# Substitutions in a minibinder against bacterial RidA

The target was the bacterial enamine deaminase RidA.

Target sequence: MTAPLFIADERHWDETKPMCHLVKAGDFVWLSGIVAYDEHGKVVGAGDIPAQARQIFTNMQRRLGLVGCDLKSVIRLTTYLTTPMTDMTFTRQYWEVRQEFFGNHRPASTGIQVAALMLPELLVEVDAVAYAPDAVAGPEARLLSGN

Starting minibinder sequence: GLPEVERQVAAVMADKSLSDEQKLARLWDMLKKLRKRYAEVEAQGRSEGNLAELADLRAMEKAVRKNMNIVRQRIAAQ

Folding the sequences together gives this model.
């Protein structure tokens, strides 16, 4: 059993934050929570669940791509919404985008309403677990030292 | 096939004009091409011929990944 690899995206790494973007441990890849930041760290789609979800899954594809994986490797999604769970309109909007990105792939899932995310304009956050025994850190993956 | 991929990997690893970071980038490009071909063949269905090609592609990927891990260890030791 090899030691876990703690991985940051070389293009977006901020050493002042006490987290990485993903961890490879054994056959699994564990992703930190993903929100709708664009490539410049700005929130996309304030107030717009479909726009935020699309940005989130695009960001997830990039993170998985650091280790040579794609969304087909994802076995678990946890979704945090700030919108009311009693109104299925928001949940259906999210599910439509999820269907767009995942197609017939159906990861194990939890969805929950939370009081707030890190910024008030954020409506959705998603974390994930992937089964990826063949994952390997590519050239844009920074291996964090001191672990 | 696998013998050809093994020769290409060996050439990258032996190339003294490439830094370890450059070797990693070359191996990564090879891996991406192999994985793309794998997905294309898999999408065509699981015939006897396709299963043989999928098995060959898995072996080629493994050879590339092995050498990527060697290069990553060299970089980490710097």
């Amino acid at each position: 059993m090899t030691a876990p690899l703690f991985i940051a995206d070389e293009r977006h790494w901020d050493e002042t934050k006490p987290m990485c973007h993903l961890v490879k441990a054994g056959d699994f890849v564990w992703l930190s929570g993903i929100v709708a930041y664009d490539e410049h760290g700005k929130v996309v789609g304030a107030g717009d669940i479909p726009a935020q979800a699309r940005q989130i899954f695009t960001n997830m594809q990039r993170r998985l791509g650091l280790v040579g994986c794609d969304l087909k490797s994802v076995i678990r999604l946890t979704t945090y919404l700030t919108t009311p769970m009693t109104d299925m309109t928001f949940t259906r909007q999210y599910w439509e985008v999820r269907q767009e990105f995942f197609g017939n792939h159906r990861p194990a899932s939890t969805g929950i309403q939370v009081a707030a995310l890190m910024l008030p304009e954020l409506l959705v956050e998603v974390d994930a677990v992937a089964y990826a025994p063949d994952a390997v850190a590519g050239p844009e993956a920074r291996l964090l030292s001191g672990n | 096939g696998l013998p050809e991929v093994e020769r290409q990997v060996a050439a990258v690893m032996a190339d003294k004009s490439l830094s370890d970071e450059q070797k990693l980038a070359r191996l990564w490009d090879m891996l991406k091409k192999l994985r793309k071909r794998y997905a294309e063949v898999e999408a065509q269905g699981r015939s006897e011929g396709n299963l043989a090609e999928l098995a060959d592609l898995r072996a080629m990927e493994k050879a590339v990944r092995k050498n990527m891990n060697i290069v990553r260890q060299r970089i980490a030791a710097q």

All structures and binding effects described here were predicted by computation, and none was measured in an experiment.

## N69->D

N69, on the binder's third helix, only grazed target V136. The variant's predicted affinity was similar to that of the starting design, which remained the running best. Aspartate made the same marginal contact, suggesting that this peripheral position could accept a negative charge.

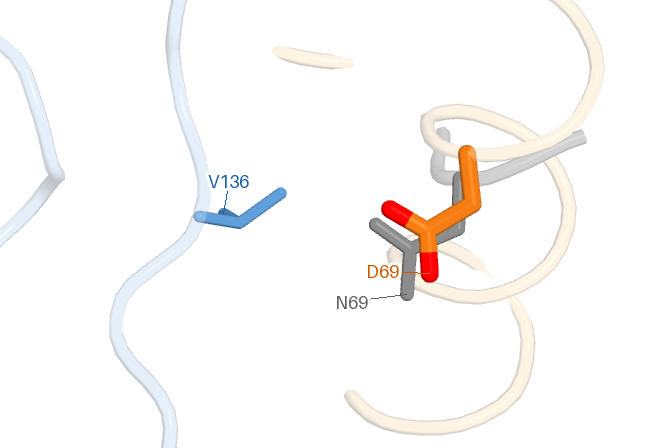
N69->D beside target V136, with the old side chain in gray, the new one in orange and the target in blue. Each close-up shows one of several predicted models, with close polar atoms joined by dashes; the discussion ignores those that don't recur across predictions.

## L24->F + L31->V + R65->K + R72->G

On binder helix 2, L24 rested on target P139 and L31 brushed V136. On helix 3, R65 lay against target D134 and V136, forming a salt bridge with the aspartate, while R72 hydrogen-bonded to the target's A141 backbone and leaned on L143.

Together the substitutions made a far worse predicted binder. It could not be placed reliably on the target, so its contacts were unknown. Glycine removes a side chain and tends to weaken helices, which may have contributed, but no single substitution could be blamed.

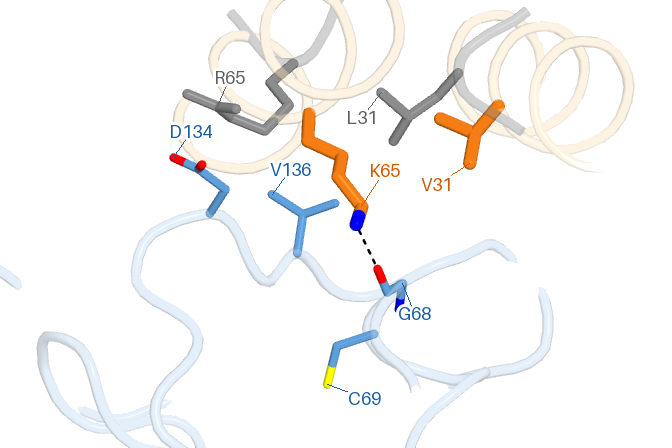
R65->K and L31->V near target G68, C69, D134 and V136.

## W28->F + R35->Q

Both positions lay on binder helix 2. W28 covered target V67, G68, G138 and P139, and R35 hydrogen-bonded to the target backbone at G68 and D134.

Following these substitutions, the modelled complex showed severely impaired binding, and no dependable arrangement emerged. Each original residue had bridged two stretches of the target chain, which the smaller replacements may have been unable to span. This variant did not separate their effects.

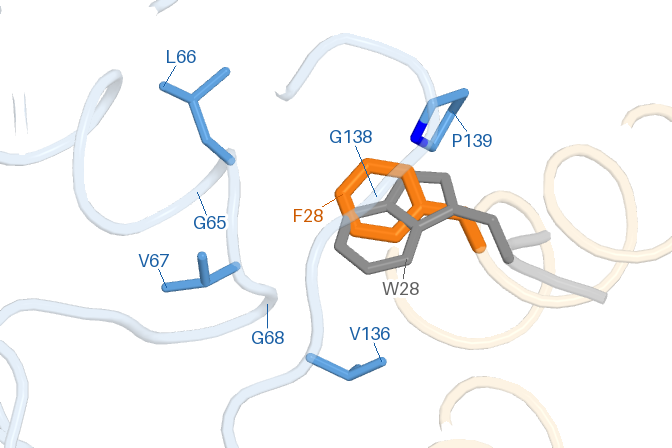
W28->F with target V67, G68, G138, P139 and their neighbours.

## L24->A + N69->S

Binder L24 sat against target P139, and binder N69 lay at the edge of target V136. Predicted affinity after shortening both turned out lower, and the binding geometry was uncertain. Since position 69 had already tolerated aspartate, lost nonpolar contact with the proline ring was the more plausible cause, though it was not tested alone.

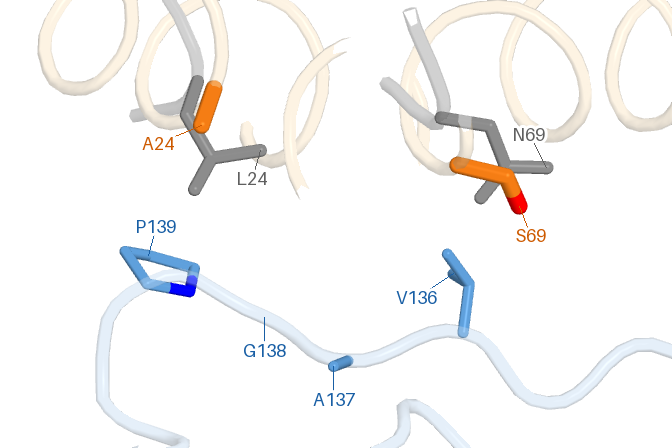
L24->A and N69->S along target V136 through P139.

## L24->Y + E61->R + R65->Q + N69->Y

The binder's L24 and N69 met target P139 and V136, respectively, the latter only lightly. On helix 3, E61 held its negative charge near target D134, while R65 paired with that aspartate and touched V136.

The predicted outcome was a large loss of binding, with no trustworthy placement on the target. Reversing the charge at position 61 might have relieved repulsion, but any benefit was apparently outweighed, perhaps by the lost R65 salt bridge or the bulky tyrosines.

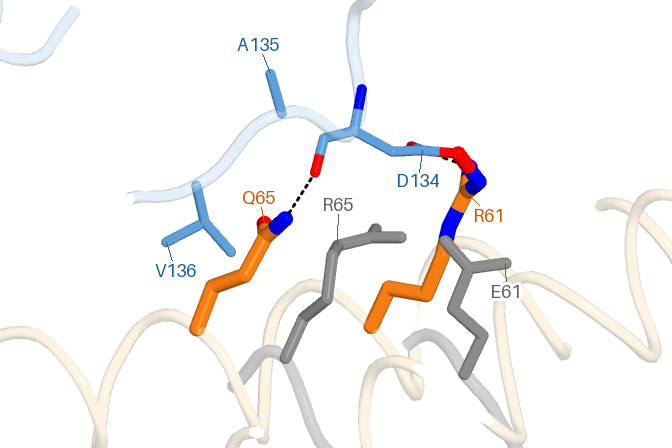
R65->Q and E61->R beside target D134, A135 and V136.

## W28->L + E61->F

Binder W28 spanned the target patch of V67, G68, G138 and P139, and binder E61 sat near the like-charged target D134. This variant's computed affinity was lower than that of the running best, and its contacts could not be established. Removing the acid again failed to rescue a combination, possibly because leucine could not replace tryptophan's broad, flat face.

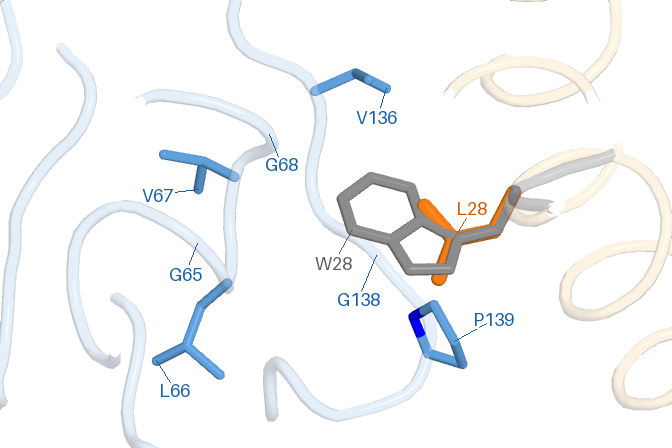
W28->L, overlaid on the earlier design's pose, near target V67, G68, G138 and P139.

## L24->F + E61->D + R65->Q + R72->Q

Binder L24 contacted target P139, and E61 lay near target D134. The binder's R65 engaged target D134 and V136, and its R72 reached target A141 and L143.

The result was a worse predicted binder, without a well-defined complex. Keeping an acid at position 61 while removing the neighbouring positive charge could have made the approach to target D134 less favourable, although the other substitutions were also possible causes.

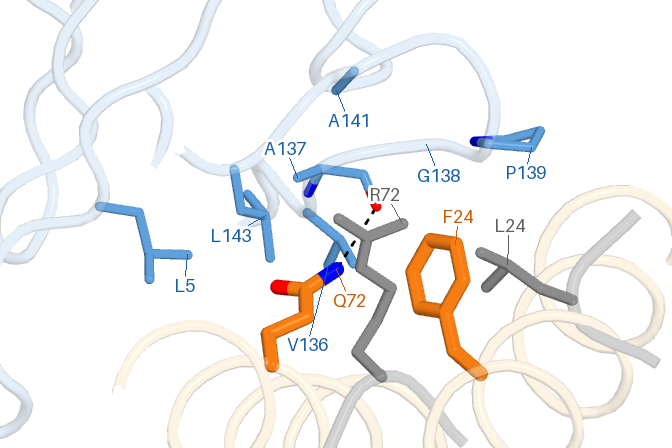
R72->Q and L24->F with target residues including P139, A141 and L143.

## R35->K

R35, on binder helix 2, donated hydrogen bonds to the backbone of target G68 and D134. Following the substitution, the complex showed essentially unchanged predicted binding, and the starting design stayed the running best. Lysine only skimmed target G68, so arginine's backbone bonds appeared to be dispensable, at least when the positive charge was kept.

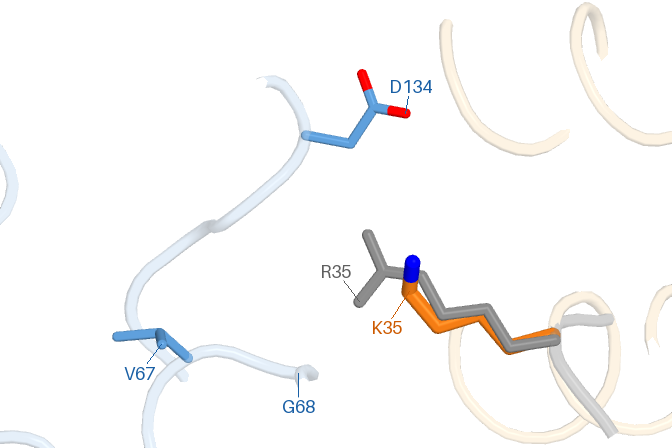
R35->K near target V67, G68 and D134.

## W28->F

Binder W28, which lay across target V67, G68, G138 and P139, was now replaced alone. Predicted affinity turned out far lower, and the variant had no reliable bound position.

This substitution was therefore enough to produce a loss like that of W28->F + R35->Q. Glycines leave backbone exposed for a flat ring to lie on, and proline also packs well against aromatics. The likely requirement was the full breadth of the indole, since a smaller aromatic ring did not suffice.

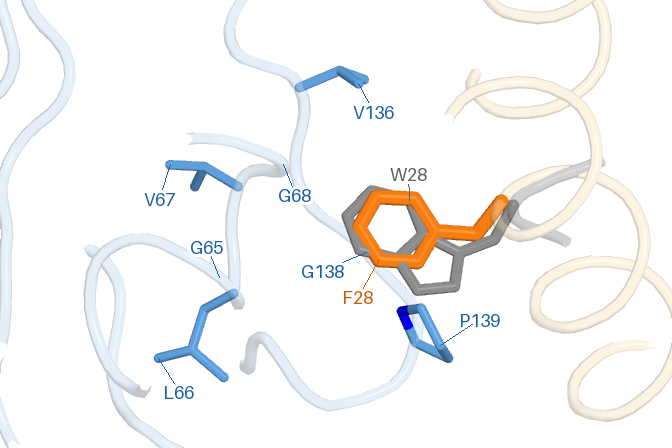
W28->F amid target G65 through G68, V136, G138 and P139.

## R72->W

R72, near the end of binder helix 3, hydrogen-bonded to the backbone of target A141 and touched L143. The outcome was a predicted gain in binding, and this variant became the running best.

Tryptophan hydrogen-bonded to the backbone of target A137 instead and packed against both A137 and L143. The indole probably suited this site because it combined a hydrogen-bond donor with a rigid, nonpolar surface for the alanine and leucine.

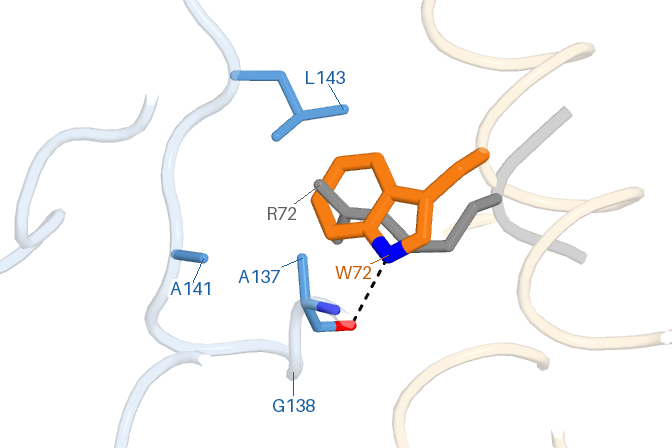
R72->W with target A137, G138, A141 and L143.

## D20->Q + R35->K + R65->I + A76->E

Binder D20, on helix 2, and A76, on helix 3, had no persistent target contacts. R35 bonded to the target backbone at G68 and D134, while R65 formed its salt bridge with target D134 and lay against V136.

The variant's predicted affinity was higher than that of the running best, and all four substitutions were carried forward alongside W72.

I65 kept the packing on target D134 and V136 without a charge. K35 lay against target G68 and bonded to its backbone, E76 grazed target L143, and Q20 remained unengaged. Elsewhere, binder E42 gained a salt bridge to target K72, binder K62 met target D134, and binder W28 renewed its contact with target V67. A compact hydrophobic residue at position 65 may have let the helices settle more favourably, but the gain belonged to the set.

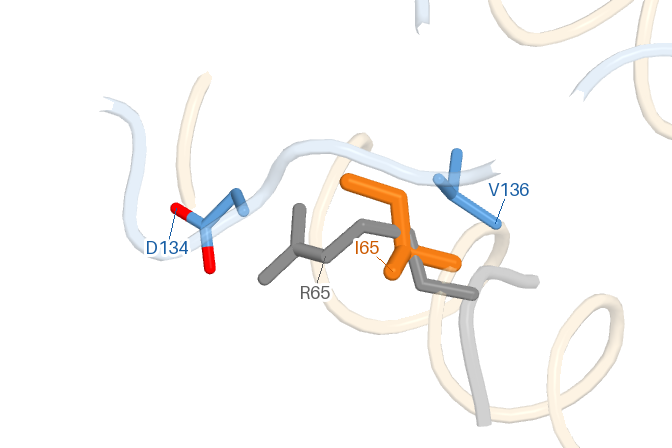
R65->I beside target D134 and V136.

## L24->V + K35->Y + K62->I + M68->F

On binder helix 2, L24 touched target P139 and K35 bonded to target G68. On helix 3, K62 and M68 rested on target D134 and V136, respectively.

These substitutions gave a far worse binder in the prediction, with no credible docking arrangement. The new aromatic rings may have crowded the interface, or the branched valine and isoleucine may have lacked reach. There were no contacts from which to decide.

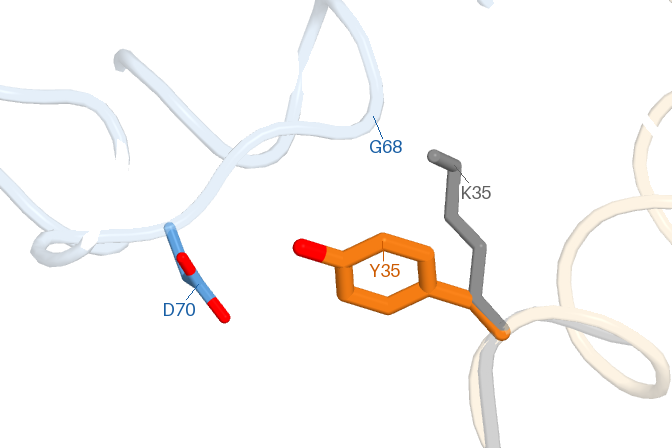
K35->Y, overlaid on the earlier design's pose, near target G68 and D70.

## P3->K + M13->Q + K35->R + W72->A

P3 and M13, on binder helix 1, made no lasting contact with the target. Binder K35 engaged target G68, and W72 covered target A137 and L143. Following the substitutions, the modelled complex showed greatly impaired binding.

A72 only brushed target L5 and L143, and the helix 1 positions stayed unengaged. R35 recovered its original backbone bonds and binder R58 formed a salt bridge with target D134, but binder E42 and K62 lost their contacts. Removing the indole was the likeliest cause, and the added polar contacts evidently did not compensate.

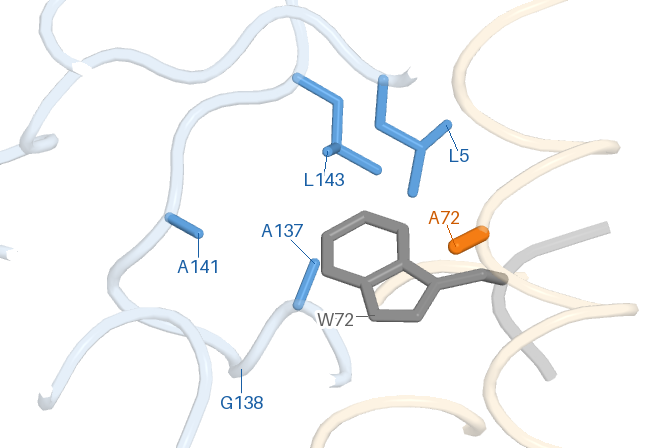
W72->A with target L5, A137, G138, A141 and L143.

## W28->I + K35->N

Binder W28 occupied the target surface between G68 and P139, while K35 bonded to the target's G68 backbone. Computed affinity after these substitutions turned out much lower, and no clear binding mode remained. Asparagine may have been too short to reach the backbone, but the result also matched every earlier replacement of W28 with something smaller.

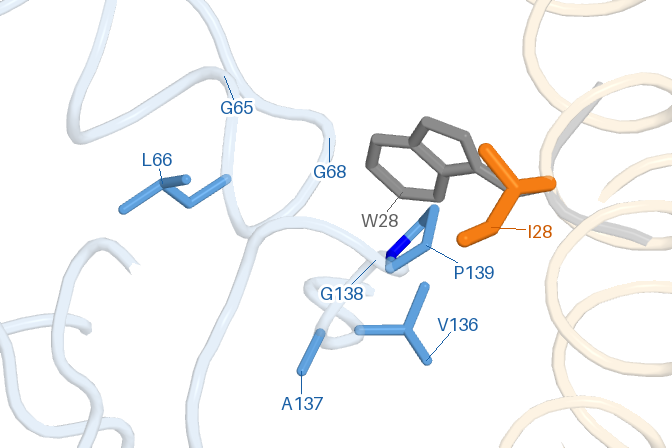
W28->I, overlaid on the earlier design's pose, with target G68, G138, P139 and nearby residues.

## W72->Q + Q73->S

Binder W72 bonded to the backbone of target A137 and packed against A137 and L143, whereas its helix neighbour Q73 had no stable target contact. The predicted outcome was a loss of binding.

Q72 kept the hydrogen bond but not the packing, and S73 stayed unengaged. Binder K62 exchanged its packing on target D134 for a salt bridge. This suggested that tryptophan's nonpolar surface mattered beyond its hydrogen bond, although serine could also have weakened the helix.

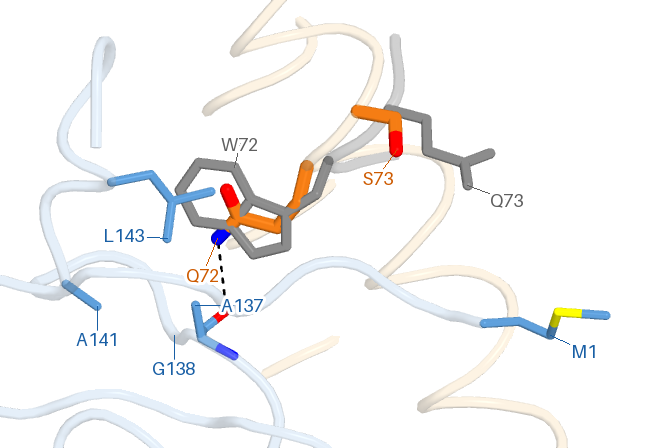
W72->Q and Q73->S near target A137, G138, A141 and L143.

## E48->A

E48, at the start of binder helix 3, had no consistent contact with the target. The variant's predicted affinity was similar to that of the running best, and it was not retained. Alanine was equally uninvolved, as expected for a position outside the interface.

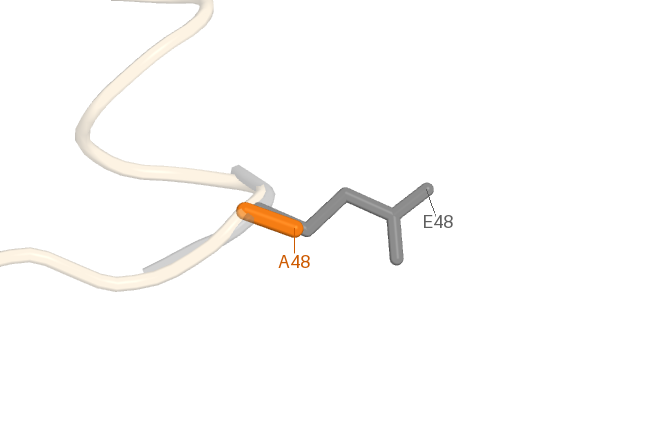
E48->A, with no target residue close enough to be drawn.

## I65->M

I65, on binder helix 3, sat against target D134 and V136. Methionine there made a far worse predicted binder.

M65 actually reached more of the target, touching G68, D134, A135 and V136. Binder R58 also gained a salt bridge to target D70, and binder N69 packed against target V136, but W28 lost its contact with target V67. Methionine may have shifted the binder at the expense of that tryptophan's fit. The contacts alone did not explain so large a loss.

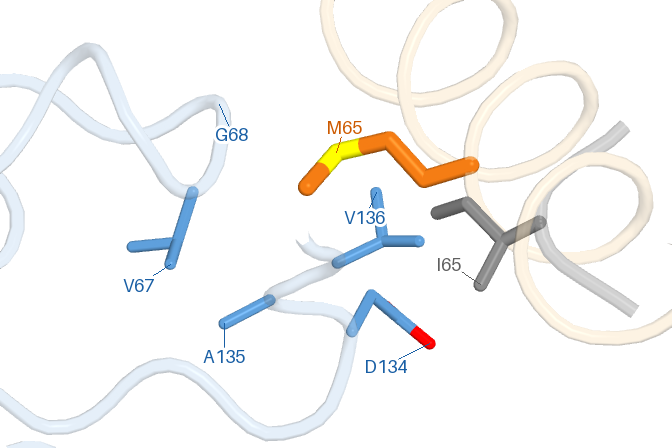
I65->M among target V67, G68, D134, A135 and V136.

## K32->M + N69->E

K32, on binder helix 2, had no steady partner on the target, and binder N69 lightly touched target V136. Following the substitutions, the complex showed improved predicted binding, and the variant became the running best.

M32 just reached target G68, and E69 remained marginal at target V136. These faint contacts did not account for the gain, and neither substitution was tested alone.

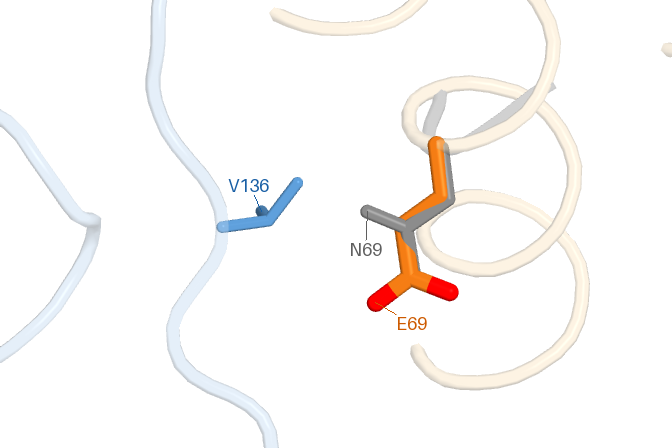
N69->E beside target V136.

## D20->Q + K32->M + R35->K + R65->I + N69->E + R72->W + A76->E

The overall best design carried these seven substitutions and was predicted to bind far better than the starting design. Its interface was modelled with confidence, and binder E76 now packed against target L143.

Final sequence: GLPEVERQVAAVMADKSLSQEQKLARLWDMLMKLKKRYAEVEAQGRSEGNLAELADLRAMEKAVIKNMEIVWQRIEAQ

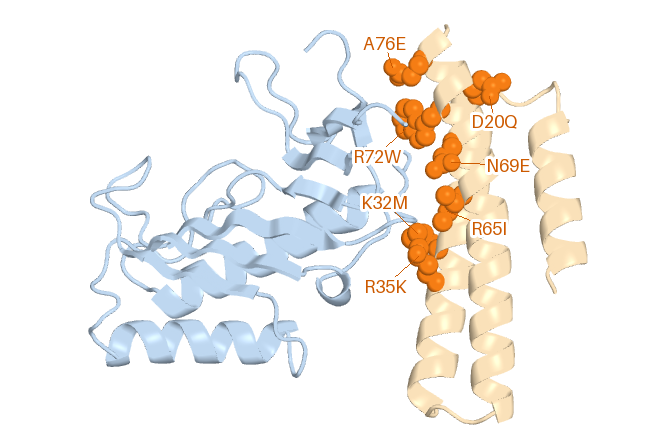
The final complex, with the target in pale blue, the binder in pale orange and the side chains that differ from the start as orange spheres.

The predictions favoured a binder whose second and third helices each presented a tryptophan. W28 lay across target V67, G68, G138 and P139, while W72 combined packing on target A137 and L143 with a backbone hydrogen bond. Between them, the favoured design placed a compact isoleucine at position 65 against target D134 and V136, with binder M68 also on V136. Binder L24 supplied aliphatic contact with target P139.

Around this core, the binder's polar residues included a lysine or arginine at position 35 for the target's G68 backbone, E42 opposite target K72, K62 beside target D134 and E76 against target L143. M32 and E69 were favoured as a pair. The evidence for binder positions 24, 62, 68 and 76 came only from combined substitutions, and E42 was never varied.

The predictions argued against shrinking either tryptophan, even to phenylalanine at position 28, and against methionine at position 65. Extra salt bridges did not rescue variants in which either tryptophan's packing was lost or disturbed.